The surface that the binder covered on the DUF424 domain-containing protein of Candidatus Micrarchaeota consisted mainly of strands, with a helical segment and adjoining loops. It offered aromatic and aliphatic side chains interspersed with lysines and arginines. The binder was a 118-residue nanobody (VHH). All structures and binding outcomes were computed, and none was measured.

Target sequence: MLLMKIFKKKNEKIVAVCDAELIGKVLREGELVLNLEKYADFYNGEQADEESVERELLTATSINLVGDKATGIAKRMKLVRDSDIKRIQKVPHVQVYRI

Starting binder: QVQLQESGGGLVQAGGSLRLSCAASAAIFFIPEMGWYRQAPGKERAAAAAALAFGPTDAADSVKGRFTISRDNAKNTVYLQMNSLKPEDTAVYYCAADTFYSDEPAYWGQGTQVTVSS

Numbering is sequential along each chain and follows no antibody scheme. Each variant was made by editing the best binder so far, termed the reference, and was carried forward only where stated.

## p.Tyr101Asp

Binder Tyr101, in CDR3, lay against target Lys86, Ile88 and His93, hydrogen-bonded to His93 and paired backbones with Val33. The p.Tyr101Asp variant was predicted to lose affinity. It could not be placed reliably, but a small carboxylate was presumably a poor substitute for the ring's broad surface.

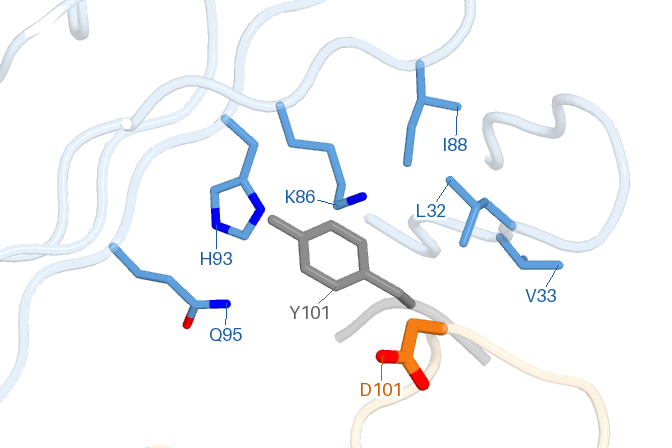
The p.Tyr101Asp edit overlaid on the reference pose near target Val33, Lys86, Ile88 and His93, with the old side chain gray, the new orange and the target blue. Here and below, any dashes link polar atoms that lie close in one sampled model; some don't hold up in repeat predictions, and the text doesn't count them.

## p.Leu52Glu

In CDR2, Leu52 rested on target Lys38 and Tyr39. With p.Leu52Glu, predicted binding held steady. Glutamate only grazed Lys38, but new contacts may have compensated: binder Phe54 reached target Ile14, and framework Asn76 hydrogen-bonded to target Tyr97.

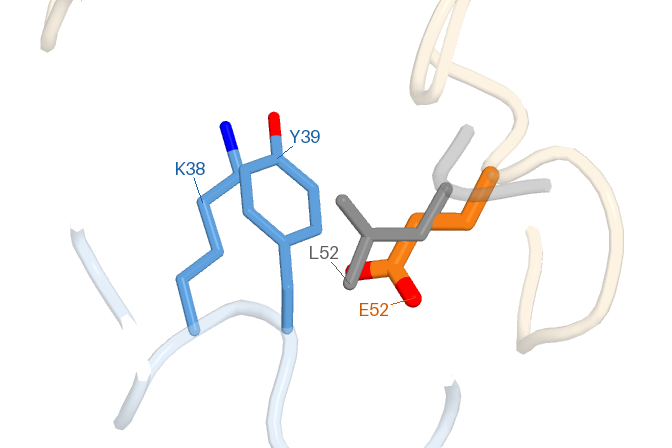
The p.Leu52Glu edit beside target Lys38 and Tyr39.

## p.Phe54Gly+p.Pro56Gly+p.Thr57Ser

Among these CDR2 residues, Phe54 covered target Phe7 and Phe42, Pro56 brushed target Asp41, and Thr57 had no stable contact. The variant's modelled grip was neither tighter nor looser. The Gly54 backbone hydrogen-bonded to target Lys5, while binder Ala53, Asp72 and Ala74 engaged target Phe42, Lys9 and Glu12, respectively, perhaps offsetting the missing ring.

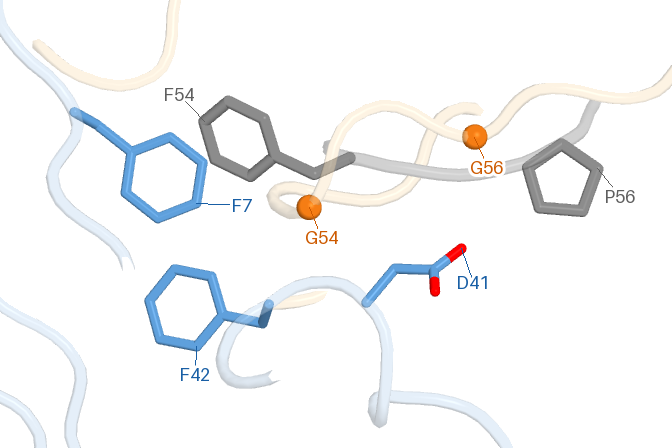
The p.Phe54Gly+p.Pro56Gly edits near target Phe7, Asp41 and Phe42.

## p.Thr57Ser

Taken alone, p.Thr57Ser removed a methyl group from a CDR2 residue with no lasting target contact. It improved predicted binding and entered the reference. Serine made no stable contact either, so the interface did not explain the gain.

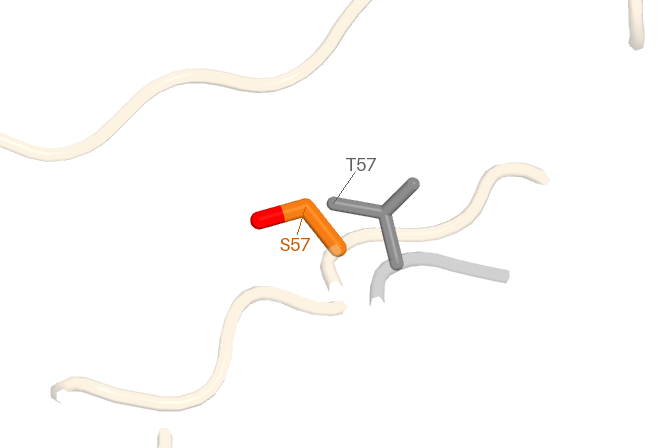
The p.Thr57Ser edit, with no target residue close enough to draw.

## p.Asp98Phe

CDR3 Asp98 formed a salt bridge with target Lys38. Carrying p.Asp98Phe, the binder formed a stronger computed interaction and became the reference. Phe98 merely brushed target Tyr39, but binder Glu33 gained a hydrogen bond to that tyrosine, and binder Phe100 settled against target Leu34. The benefit may have been indirect, with the aspartate dispensable because Glu33 also paired with Lys38.

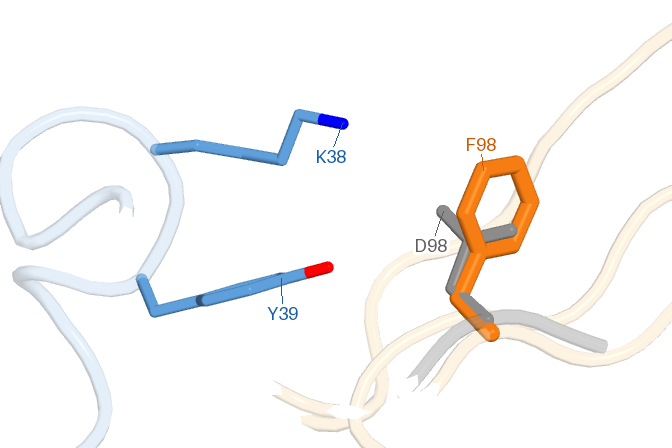
The p.Asp98Phe edit beside target Lys38 and Tyr39.

## p.Ala53Leu

CDR2 Ala53 had no persistent partner on the target. The p.Ala53Leu variant was expected to keep the affinity of the reference. Leucine reached target Phe42 and binder Phe30 met target Ser62, but the reference's hydrogen bond from Asn76 to target Tyr97 disappeared, possibly cancelling these gains.

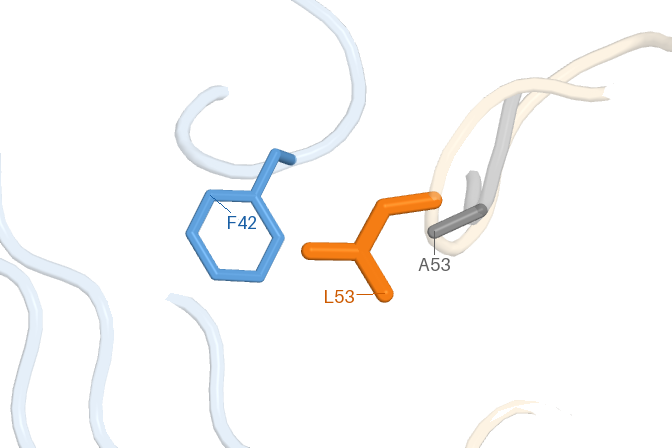
The p.Ala53Leu edit beside target Phe42.

## p.Gly55Arg

Gly55, in CDR2, lightly touched target Asp41. With p.Gly55Arg, predicted binding deteriorated. Arginine formed a salt bridge with Asp41, while binder Asn76 lost its hydrogen bond. The ion pair may not have repaid the cost of ordering a long side chain and replacing a flexible glycine.

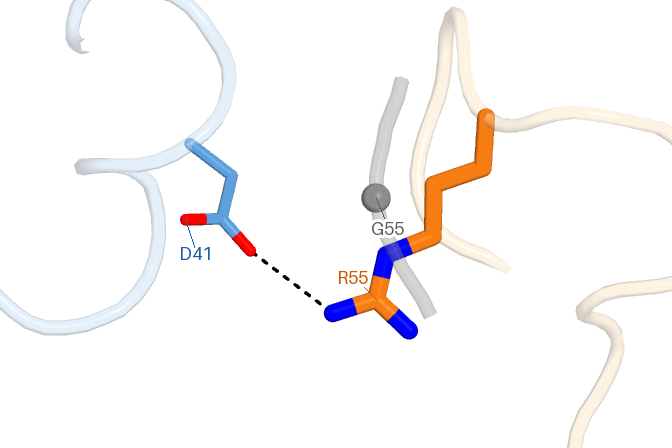
The p.Gly55Arg edit near target Asp41, with the reference overlaid on the new pose.

## p.Ser57Thr+p.Asp58Thr+p.Phe98Thr

Binder Ser57 and Asp58 lacked stable contacts, and Phe98 skimmed target Tyr39. This variant's modelled grip was looser. Its threonines left that contact pattern unchanged, although binder Asn76 lost its bond. Undoing two earlier gains probably contributed, but the edits could not be separated.

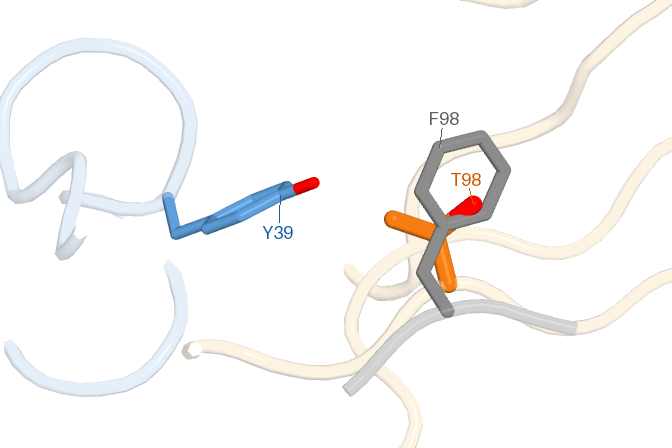
The p.Phe98Thr edit beside target Tyr39.

## p.Glu33Tyr

In CDR1, Glu33 formed a salt bridge with target Lys38 and a hydrogen bond with Tyr39. The p.Glu33Tyr edit severely impaired predicted binding, and no dependable pose emerged. With binder Asp98 already replaced, Glu33 had been the lysine's remaining acidic partner, a role that a bulky, neutral ring probably could not fill.

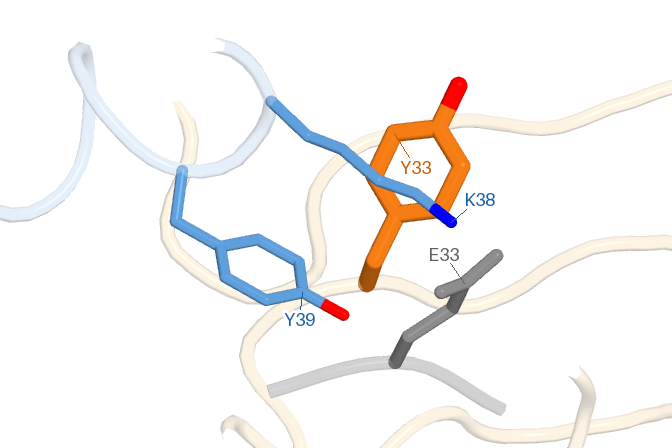
The p.Glu33Tyr edit near target Lys38 and Tyr39.

## p.Tyr101Trp

Binder Tyr101 still lay on target Lys86, Ile88 and His93, hydrogen-bonding to His93 and the Val33 backbone. Carrying p.Tyr101Trp, the binder roughly matched the reference in computed affinity. Tryptophan kept all these contacts, which, set against the aspartate result, suggested that the site suited a large aromatic residue.

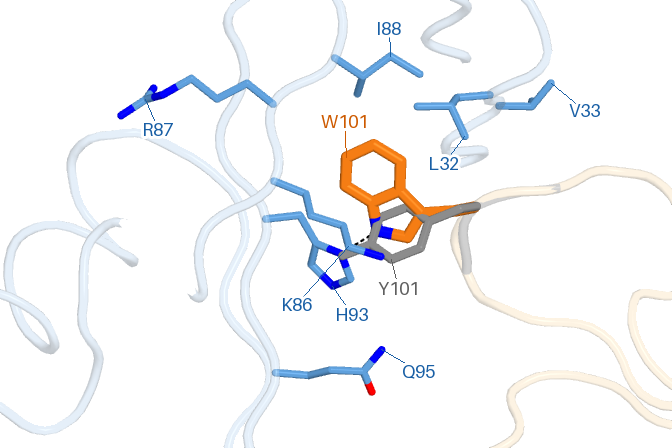
The p.Tyr101Trp edit among target Val33, Lys86, Ile88 and His93.

## p.Phe30Leu

CDR1 Phe30 nestled against target Ile14, Phe42 and Tyr97. The p.Phe30Leu variant was predicted to lose affinity. Leucine only grazed target Gln95 and binder Asn76 lost its bond, although binder Glu33 gained packing on target Tyr39. Hydrophobicity alone seemed insufficient without the reach and flat face of the ring.

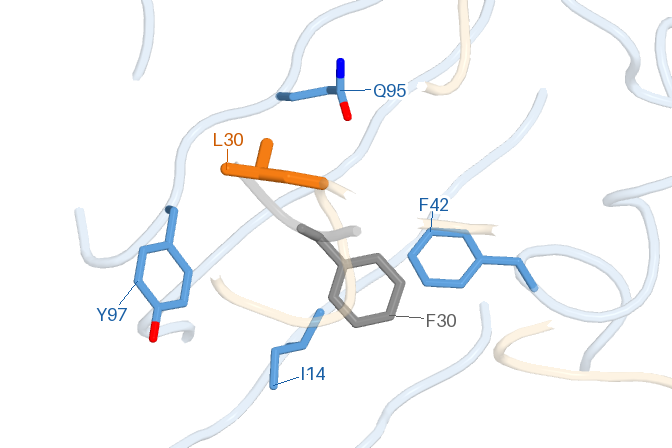
The p.Phe30Leu edit among target Ile14, Phe42, Gln95 and Tyr97.

## p.Phe29Val+p.Phe30Tyr+p.Leu52Phe

Binder Phe29 skimmed target Gln95 and Tyr97, Phe30 occupied the hydrophobic patch just described, and Leu52 rested on target Lys38 and Tyr39. The variant's modelled grip was far looser. Val29 brushed target Ile14, Tyr30 retained only Tyr97, and Phe52 kept both partners. Binder Glu33 again gained packing and Asn76 lost its bond. A hydroxyl may have fitted the nonpolar patch poorly, although no edit was isolated.

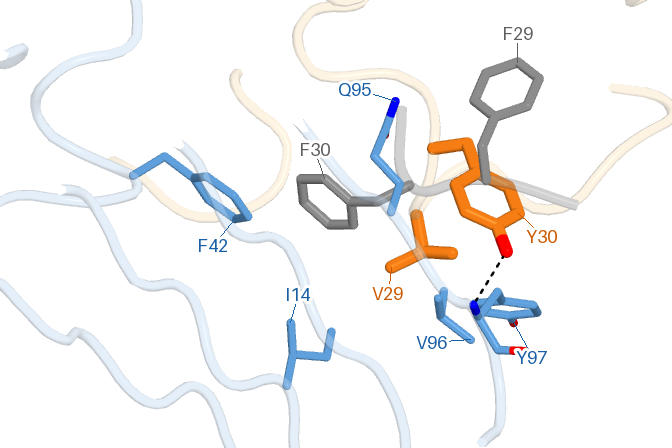
The p.Phe29Val+p.Phe30Tyr edits near target Ile14, Phe42, Gln95 and Tyr97.

## p.Ser102Phe

CDR3 Ser102 shared a backbone hydrogen bond with target Val33. With p.Ser102Phe, predicted binding was essentially unchanged. The ring lay against target Glu31 and Leu32 instead, apparently an even exchange of hydrogen bonding for packing.

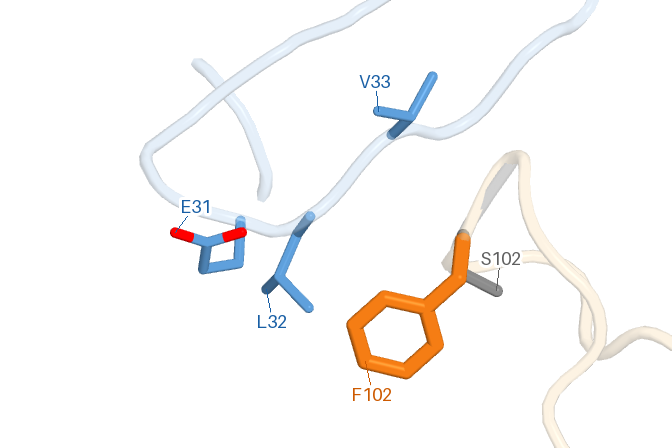
The p.Ser102Phe edit beside target Glu31, Leu32 and Val33.

## p.Ala53Leu+p.Phe54Gly+p.Asp58Ser

Of these CDR2 residues, only Phe54 steadily engaged the target, at Phe7 and Phe42. Together the edits improved predicted binding, and the variant became the reference. Leu53 packed against target Phe42, Gly54 made only glancing contacts, and Ser58 had no stable partner. Binder Phe30 gained target Ser62, Ile63 and Asn64, although binder Glu33 and Ser102 lost their hydrogen bonds to target Tyr39 and Val33.

Neither p.Ala53Leu alone nor the earlier combination containing p.Phe54Gly had helped. Moving the bulk from position 54 to 53 may have let the binder sit closer, but a contribution from p.Asp58Ser could not be excluded.

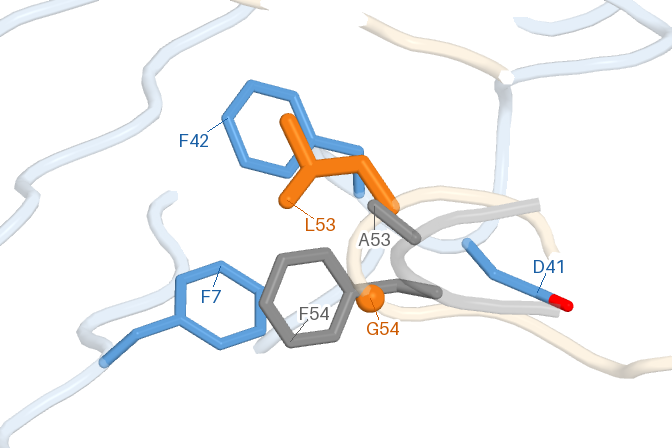
The p.Ala53Leu+p.Phe54Gly edits near target Phe7, Asp41 and Phe42.

## p.Gly54Asp+p.Phe98Met+p.Asp103Gly

Binder Gly54 grazed target Lys5, Phe7, Asp41 and Phe42, and binder Phe98 brushed target Lys38 and Tyr39. CDR3 Asp103 formed a salt bridge with target Arg28 and rested on Val33. Carrying all three edits, the binder formed a far weaker computed interaction, with no reliable pose. Removing the salt bridge and placing an acid near Asp41 were plausible but inseparable causes.

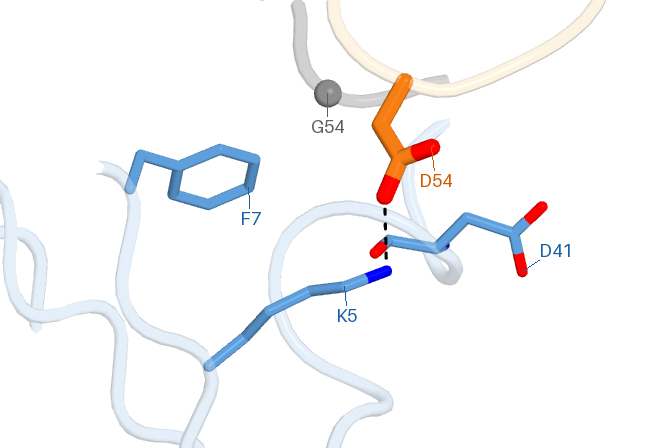
The p.Gly54Asp edit near target Lys5, Phe7 and Asp41.

## p.Ser102Arg

Binder Ser102 now only skimmed target Val33 and Tyr39. The p.Ser102Arg variant was predicted to lose affinity sharply. Arginine hydrogen-bonded to the backbone of target Glu31. Meanwhile, binder Phe29 gained target Phe7, Lys8 and Lys9, and binder Phe30 lost target Phe42, Ile63 and Asn64. Since phenylalanine had been tolerated in an earlier reference, charge or reach, more than bulk, may have shifted the binder.

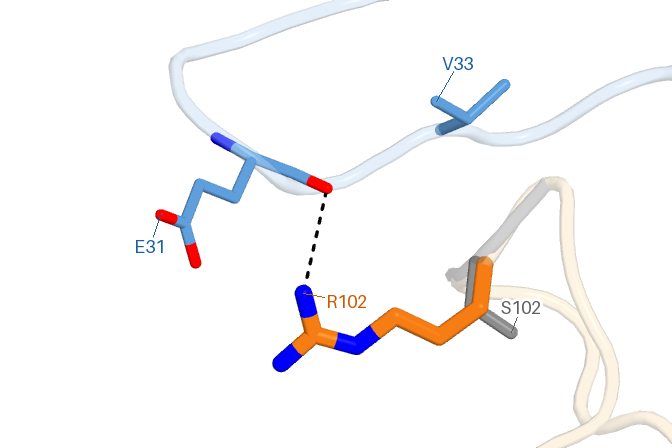
The p.Ser102Arg edit beside target Glu31 and Val33.

## The resulting interface

The best design carried p.Ala53Leu+p.Phe54Gly+p.Thr57Ser+p.Asp58Ser+p.Asp98Phe. It was predicted to bind far better than the starting binder, with a confidently modelled interface.

Final binder: QVQLQESGGGLVQAGGSLRLSCAASAAIFFIPEMGWYRQAPGKERAAAAAALLGGPSSAADSVKGRFTISRDNAKNTVYLQMNSLKPEDTAVYYCAAFTFYSDEPAYWGQGTQVTVSS

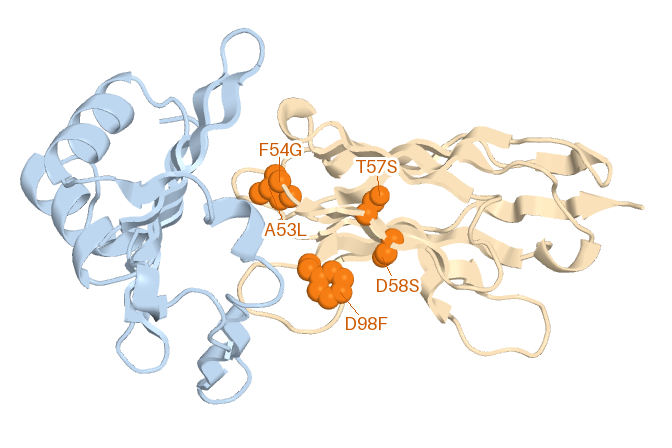
The final complex, with the target pale blue, the binder pale orange and side chains differing from the start as orange spheres.

The predictions favored three aromatic anchors on the binder: Phe30 on the patch around target Ile14, Phe42 and Tyr97; Phe100, never edited, against target Leu34, Tyr39 and Phe42; and tyrosine or tryptophan at 101 against target Lys86, Ile88 and His93. They also favored acids at binder positions 33 and 103, facing target Lys38 and Arg28, although 103 was never varied alone. Leu53, Gly54 and Ser58 helped as a set, while Ser57 and Phe98 helped with little or no direct contact.

The predictions disfavored leucine at 30, tyrosine at 33, aspartate at 101 and arginine at 55 or 102. Both arginines made new polar contacts yet lowered predicted affinity, suggesting that such additions mattered less than keeping the existing interface seated.